Student: How does a binder hold on to a largely helical surface where positively charged side chains sit among greasy ones? That is the problem at this site on an antibiotic biosynthesis monooxygenase from Thermincola.

The target sequence, possibly a single domain, is: MIISIGRLVFKPGMEAKGLETVFENSALGAEQKGCLEATVLQNLDNPAEVLLISKWQDQVSYSNAITNLKRDPKARRLFLKVLPQLEKQPTYASYKILPT

The starting nanobody is: EVQLVESGGGLVQPGGSLRLSCAASGVTKRTLLMGWFRQAPGKGREFVATHDVIENGYRTNYADSVKGRFTISRDNAGNSVYLQMNSLRAEDTAVYYCLFMVDTTSVRASDWAYWGQGTQVTVSS

This is the structural model for those sequences.
Amino acid sequence: MIISIGRLVFKPGMEAKGLETVFENSALGAEQKGCLEATVLQNLDNPAEVLLISKWQDQVSYSNAITNLKRDPKARRLFLKVLPQLEKQPTYASYKILPT
Amino acid sequence: EVQLVESGGGLVQPGGSLRLSCAASGVTKRTLLMGWFRQAPGKGREFVATHDVIENGYRTNYADSVKGRFTISRDNAGNSVYLQMNSLRAEDTAVYYCLFMVDTTSVRASDWAYWGQGTQVTVSS
Repeated sequence: MIISIGRLVFKPGMEAKGLETVFENSALGAEQKGCLEATVLQNLDNPAEVLLISKWQDQVSYSNAITNLKRDPKARRLFLKVLPQLEKQPTYASYKILPT
Repeated sequence: EVQLVESGGGLVQPGGSLRLSCAASGVTKRTLLMGWFRQAPGKGREFVATHDVIENGYRTNYADSVKGRFTISRDNAGNSVYLQMNSLRAEDTAVYYCLFMVDTTSVRASDWAYWGQGTQVTVSS
């Protein structure tokens, strides 16, 4: 299983609009084959910071989903819509779940 | 390696015009989107214009602040993007960055979205 984490920091006053855009983006990701879960987290100490967390069945389904979203004009438009709402460039990382 | 080179910036009086160019080299994949963003001192990057591939052709989009004054275009090969800026105002003063998004299977953003180093536009009376 793969966890993707995106970190976004909104400009002051853009938090509500930014969350609206982020929810639209998360919904497109959740529609992709192999997406098991999609969650938006807000930092309790800094409401301008959010994490986009998604869980994927395997590395192949994750890679295919990212490729499909890059090729989807609706997904590209949402990516471009969020950029002016951000204080800085978003960061993304993907993680493998280690057995416990 | 993909490299983007902006040109055409400079100093211009209010009401004047400039044409920005951005040339991409090292692009081996299909270009899906070309665009322009700008950044004024002490502010984040602001959307200006895009030329985006869609199912039945292309779509252009503009920020409300530049509609009717700025025009985005591309060359036929899709390796260069242009911004014609007319009726320039002091508030258009910024560093202008071009953006290319290419069709790739990589999951890293640095492998599919490329930014230029920027070109300065100054509108001053």

Tutor: Lysine and arginine offer both charged tips and hydrocarbon stems. Here the target's helices present K70, R71, R76 and R77 alongside I66, F79 and L80, with Y92, A93 and S94 on a strand. Numbering is sequential along each chain and follows no antibody scheme. All structures and binding effects here are computed, not measured. Each variant is compared with the template, the best design so far.

Student: I'm tempted to drop M101F. Would I miss a better binder?

Tutor: No, predicted binding is about the same. In the binder's CDR3 loop, methionine and phenylalanine both rest against target R76, F79 and L80. The ring finds no new partner, and the template keeps methionine.

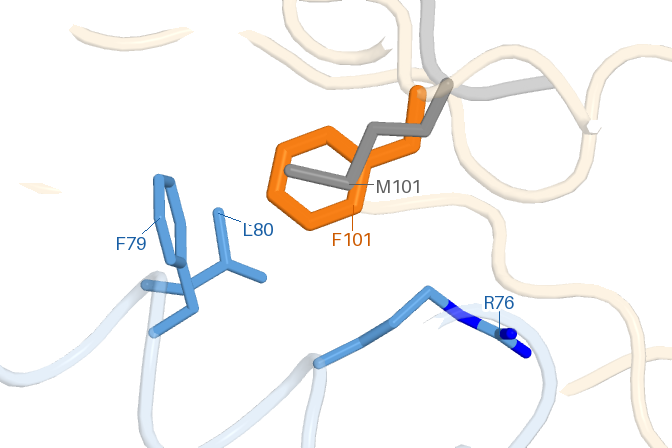
M101F near target R76, F79 and L80, with the old side chain gray, the new one orange and target residues blue. Only one of the repeated predictions is pictured each time, with dashes for its possible hydrogen bonds; the description keeps to bonds found in a majority of the models.

Student: Does L33I/D103E tend to improve or spoil binding?

Tutor: It spoils predicted binding badly. In the template, L33 in CDR1 lies against target R76 and L80, while D103 in CDR3 forms a salt bridge with target R71. The variant has no reliable placement. Earlier branching at 33 or a longer acid at 103 could be responsible.

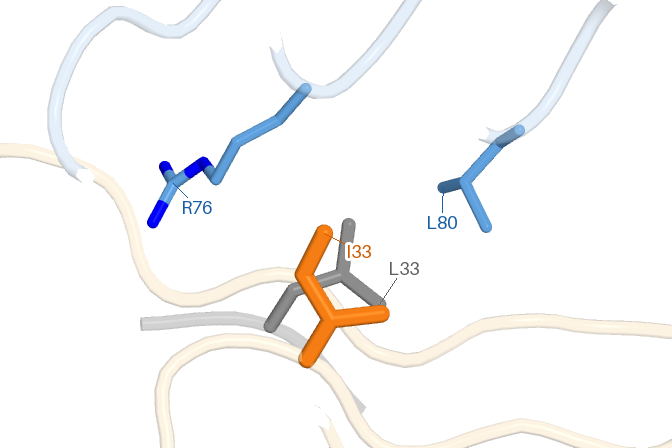
L33I with target R76 and L80.

Student: Does S110T enhance binding?

Tutor: No, computed binding is essentially unaltered. Neither serine nor threonine at this CDR3 position touches the target consistently, so the extra methyl group seems to have little to act on.

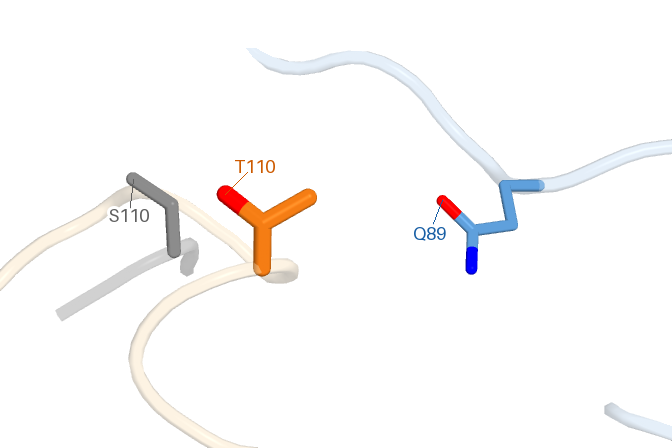
S110T with target Q89.

Student: So if I introduce D52Q, does binding go down?

Tutor: Yes, the prediction drops sharply. D52 in CDR2 pairs with target R76, and with glutamine the complex has no dependable arrangement. A longer, neutral amide can donate and accept hydrogen bonds, but probably cannot replace that ionic pairing.

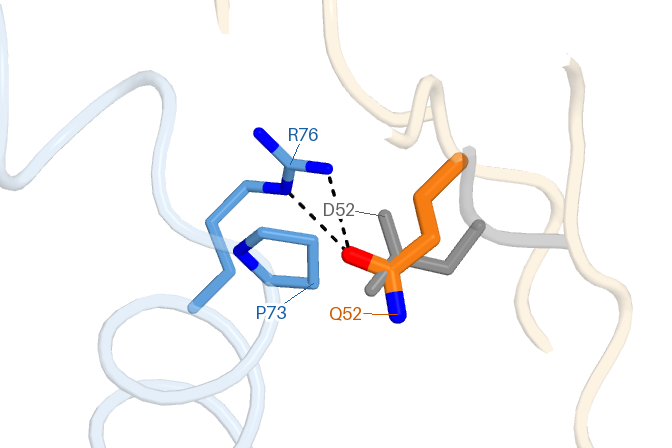
D52Q with target P73 and R76.

Student: Does D103Q reduce how well the binder holds on?

Tutor: Yes, the modelled hold is reduced. The aspartate both leans on target R71 and balances its charge, whereas the glutamine variant cannot be placed with confidence. This substitution stands alone, so it suggests that the acid's charge, its short reach, or both matter.

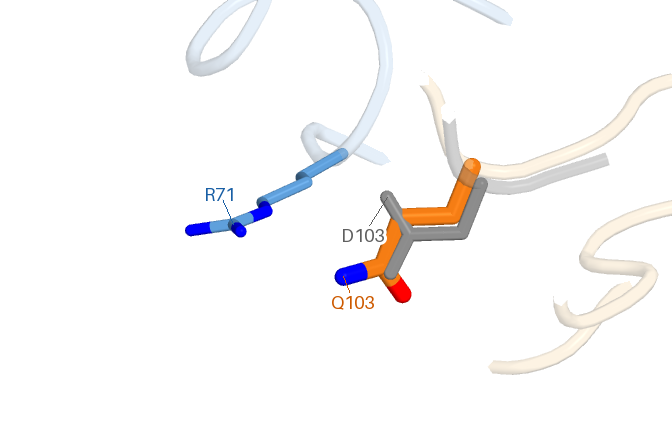
D103Q with target R71.

Student: Is V107L an upgrade or a downgrade?

Tutor: Neither; it is a sideways move in the predictions. This CDR3 valine sits against target Y62, S63 and I66. Leucine keeps Y62 and I66 but leaves S63, so the hydrophobic patch appears to accept either. Valine stays.

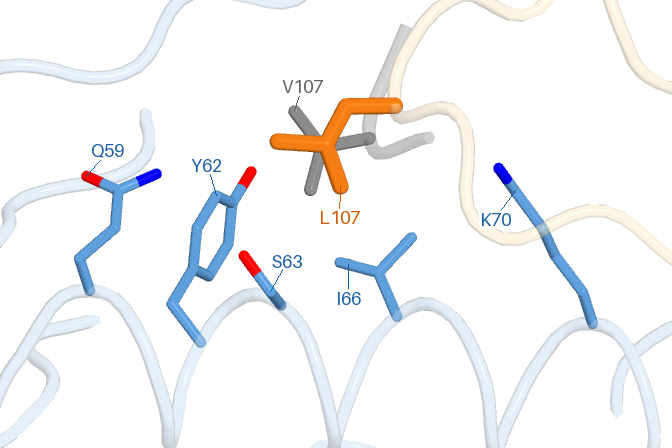
V107L with target Q59, Y62, S63, I66 and K70.

Student: Would skipping L33I/V53P mean missing a better binder?

Tutor: No, drop it; predicted binding declines. Besides L33's packing, the template has a hydrogen bond from the backbone of V53, in CDR2, to target R76. The variant's position is uncertain. Proline might distort that backbone, but L33I appears in both unfavorable pairs so far and could also be the cause.

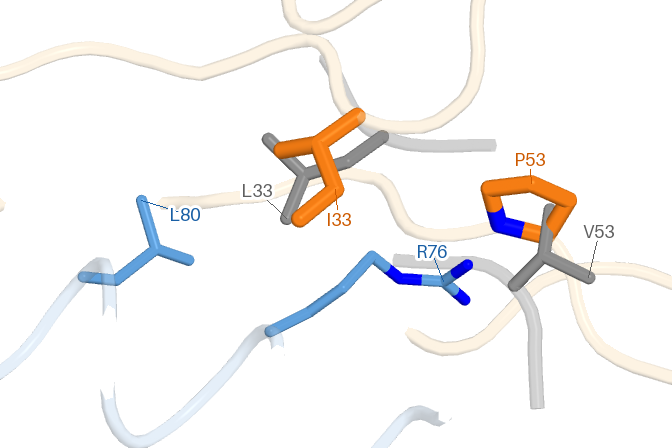
L33I/V53P with target R76 and L80.

Student: Which way does R108Y/A109P push binding?

Tutor: It improves predicted binding, and this variant becomes the template. In CDR3, R108 only grazes target K70, and A109 has no lasting contact. After the change, Y108 brushes target Y92 and P109 rests against it. Binder L32 also gains packing with target K70, T104 hydrogen-bonds to K70, and the backbone of T105 bonds to target S63. Removing a positive charge near lysine may help, as may stiffening the loop, but the two cannot be separated.

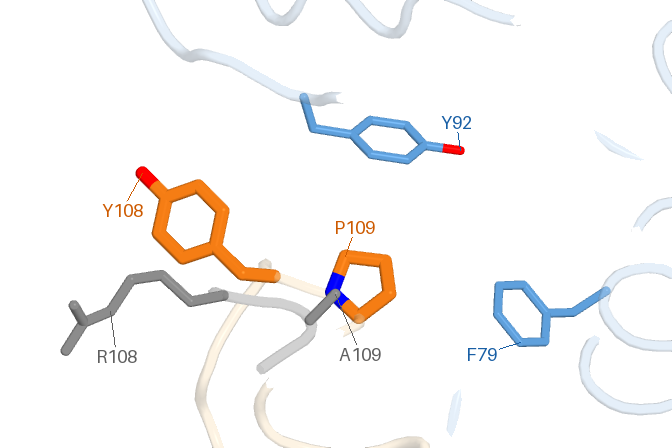
R108Y/A109P with target F79 and Y92.

Student: Does L32R strengthen the interaction?

Tutor: No, it greatly reduces computed binding. L32 in CDR1 nestles against target K70, R71 and R76, and the arginine variant has no trustworthy placement. Leucine can lie along their hydrocarbon stems, while arginine presumably disturbs that fit and adds repulsion.

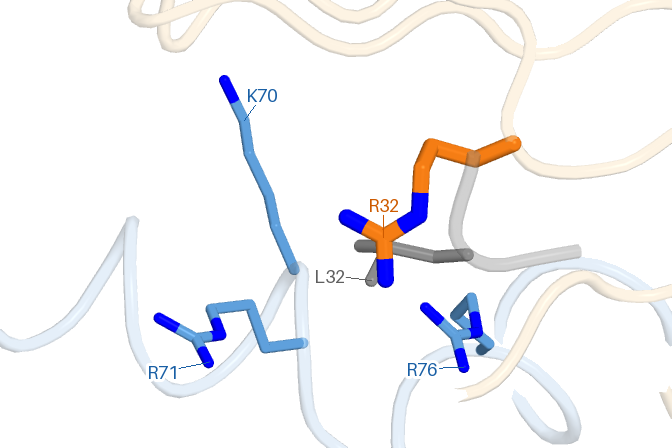
L32R with target K70, R71 and R76.

Student: If I put in D103G, does binding fall?

Tutor: Yes, it is predicted to fall steeply, and no convincing pose emerges. Glycine leaves no side chain to pack against or pair with target R71, and it may loosen the loop too.

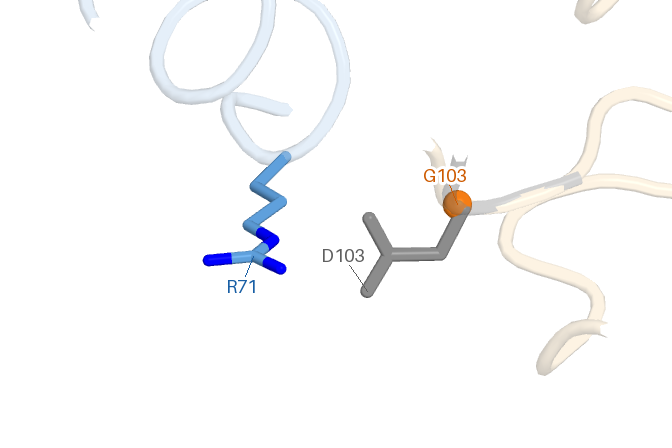
D103G with target R71, the variant laid onto the earlier design's pose.

Student: Does L99P weaken the hold?

Tutor: Yes, the expected hold is weaker. L99, at the base of CDR3, touches target L80. Proline makes no consistent contact, and the binder sits differently. It also lacks a backbone NH, so it may disrupt the strand supporting the loop.

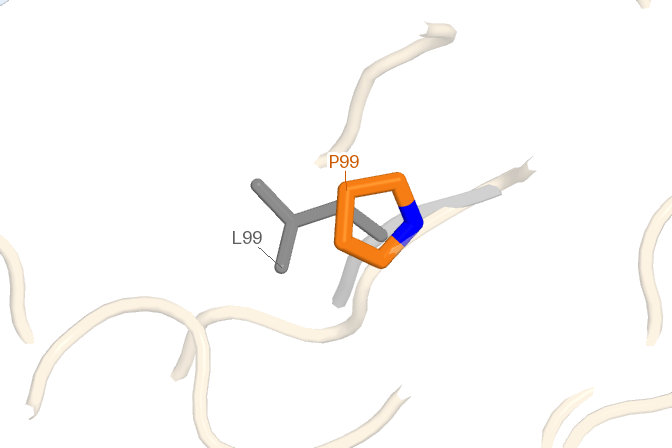
L99P, with the old binder laid onto the new pose and no target residue close enough to draw.

Student: And is L99I/D103N a step up or down?

Tutor: A large step down in the predictions. The template's L99 meets target L80 and its D103 pairs with target R71, but the variant yields no reliable complex. Asparagine has roughly aspartate's shape without its charge, which fits a need for the acid, although isoleucine may share the blame.

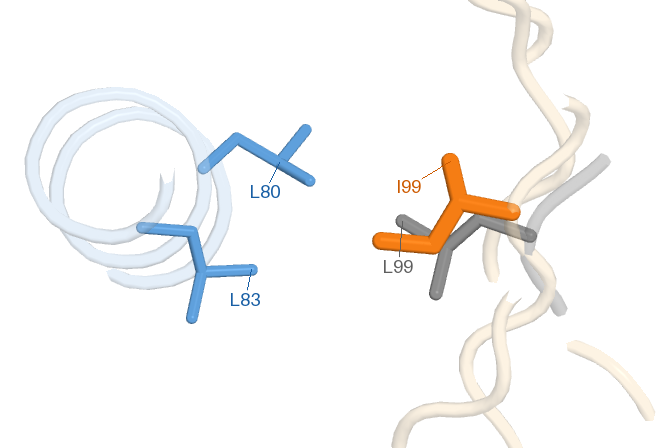
L99I with target L80 and L83.

Student: Suppose I leave out M101T/P109N. Am I passing over a better binder?

Tutor: No, computed binding is far worse. M101 lies against target R76 and F79, and P109 against target Y92. Both replacements are more polar, and their contacts are too uncertain to read. Lost hydrophobic packing is plausible at either position.

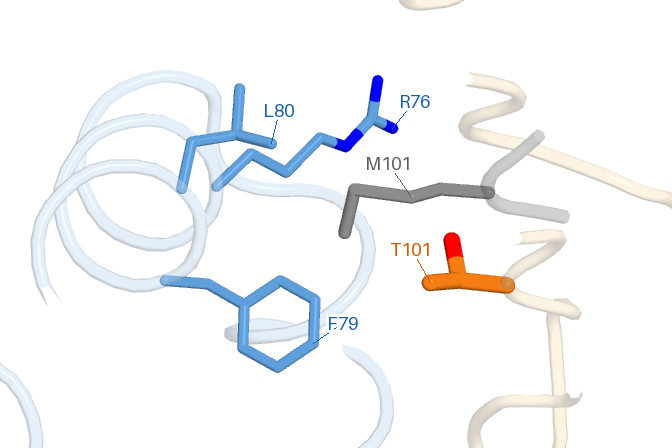
M101T with target R76, F79 and L80.

Student: Does K29S/T105D help or harm binding?

Tutor: It seems to do neither in the predictions. Position 29 in CDR1 stays clear of the target. In CDR3, T105's backbone bond to target S63 gives way to a glancing contact between D105 and target K70, and binder T104 loses its bond to K70. Extra negative charge is evidently no guarantee of a gain, and the template stands.

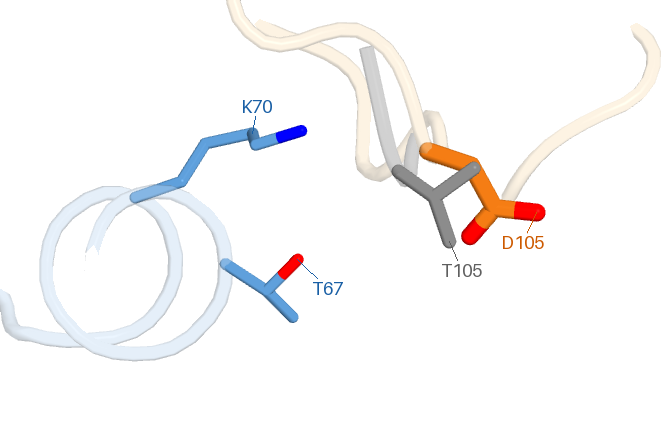
T105D with target T67 and K70.

Student: Does M101F enhance binding on the present template?

Tutor: Yes, it enhances predicted binding and is carried forward. Phenylalanine keeps methionine's contacts with target R76 and F79 and also reaches K70. Binder D103 gains a salt bridge to K70, while Y108 settles against target Y92 and A93. The hydrogen bonds from binder T104 and S106 to K70, and from T105 to S63, are lost. The same substitution is neutral in the starting design, so its benefit appears to depend on R108Y/A109P.

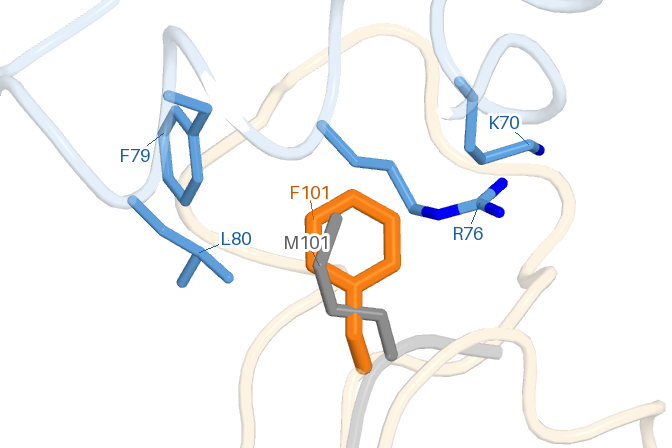
M101F with target K70, R76, F79 and L80.

Student: With D52E/Y108R, does binding go down?

Tutor: Yes, by a wide margin in the predictions. In this template D52 pairs with target R76 and R77, whereas glutamate keeps only R76. Y108 packs against target Y92 and A93 and hydrogen-bonds to S94, but arginine makes no stable contact. Binder L32, F101 and D103 also lose their interactions with target K70. Some contacts return, including F101 with target L80, apparently without compensating. Either substitution could drive the loss.

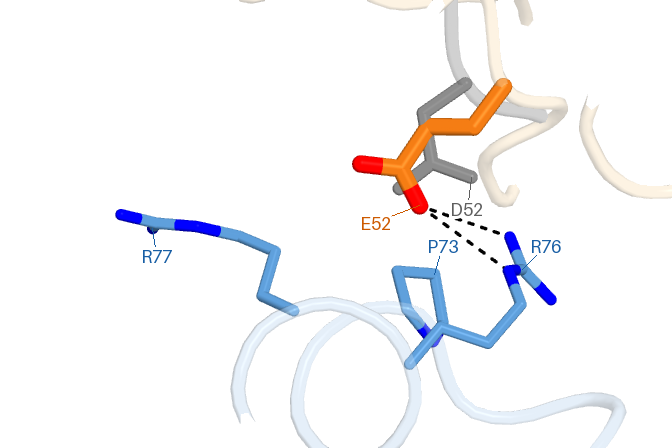
D52E with target P73, R76 and R77.

Student: Does L32I loosen the binder's grip?

Tutor: Yes, the modelled grip is much weaker. Isoleucine keeps target K70 and R76 but loses R71. Binder F101 and D103 lose their interactions with K70, and Y108 leaves target A93, while gains such as binder W112 meeting target F79 seem insufficient. With arginine also unfavorable here, I infer that leucine's particular shape matters, beyond being greasy and uncharged.

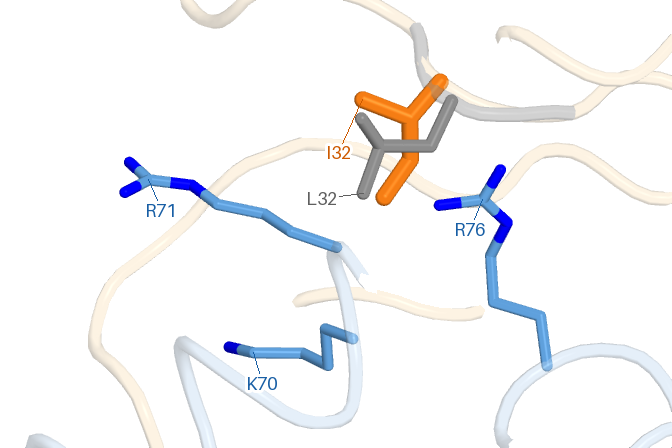
L32I with target K70, R71 and R76.

Student: For binding, is V102L/A113T an upgrade or a downgrade?

Tutor: A predicted upgrade, and it becomes the template. Both positions are in CDR3. Leucine, like valine, only skims target K70. Alanine at 113 lightly touches target F79, and threonine adds a faint contact with L80. These marginal contacts don't explain the gain, and neither substitution can be credited alone.

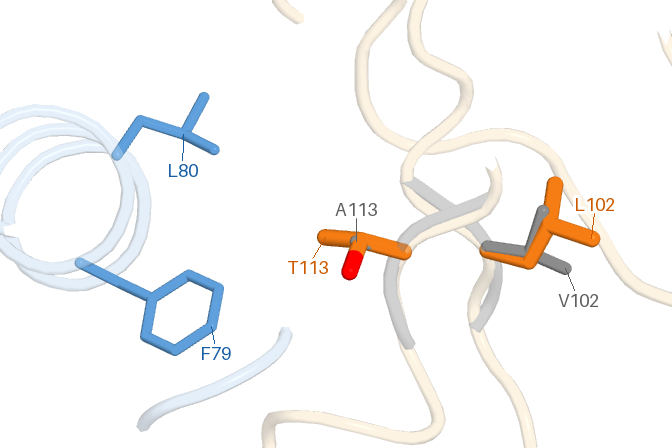
V102L/A113T with target F79 and L80.

Student: Which design comes out best overall?

Tutor: That last template, which carries M101F/V102L/R108Y/A109P/A113T. It is predicted to bind far better than the starting nanobody, with a confidently modelled interface.

Its sequence is: EVQLVESGGGLVQPGGSLRLSCAASGVTKRTLLMGWFRQAPGKGREFVATHDVIENGYRTNYADSVKGRFTISRDNAGNSVYLQMNSLRAEDTAVYYCLFFLDTTSVYPSDWTYWGQGTQVTVSS

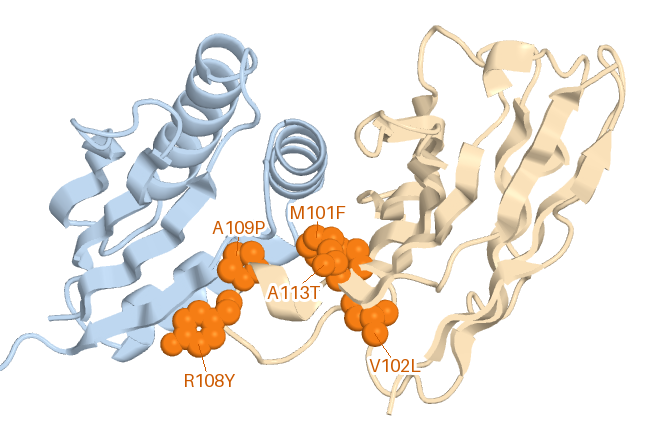
The whole final complex, with the target pale blue, the binder pale orange and side chains that differ from the start as orange spheres.

Student: So what does this target want from a binder?

Tutor: The predictions favor short acids at its basic residues: binder D52 facing target R76, and D103 facing K70 and R71. Around them they favor closely fitted nonpolar groups, with binder L32 along K70, R71 and R76, and F101 against K70, R76 and F79 once the loop carries Y108 and P109. That tyrosine and proline extend the interface to the target's strand at Y92, with Y108 also hydrogen-bonding to S94.

They also favor keeping binder L33 and L99 against target L80, and retaining the L102/T113 pair. Position 107 tolerates valine or leucine beside target Y62 and I66, and the changes tried at 29, 105 and 110 matter little. What they argue against is removing either acid, putting arginine or isoleucine at 32, or placing proline at 99. Lengthening the acids and making 101 and 109 polar also look risky, though that evidence comes only from paired substitutions.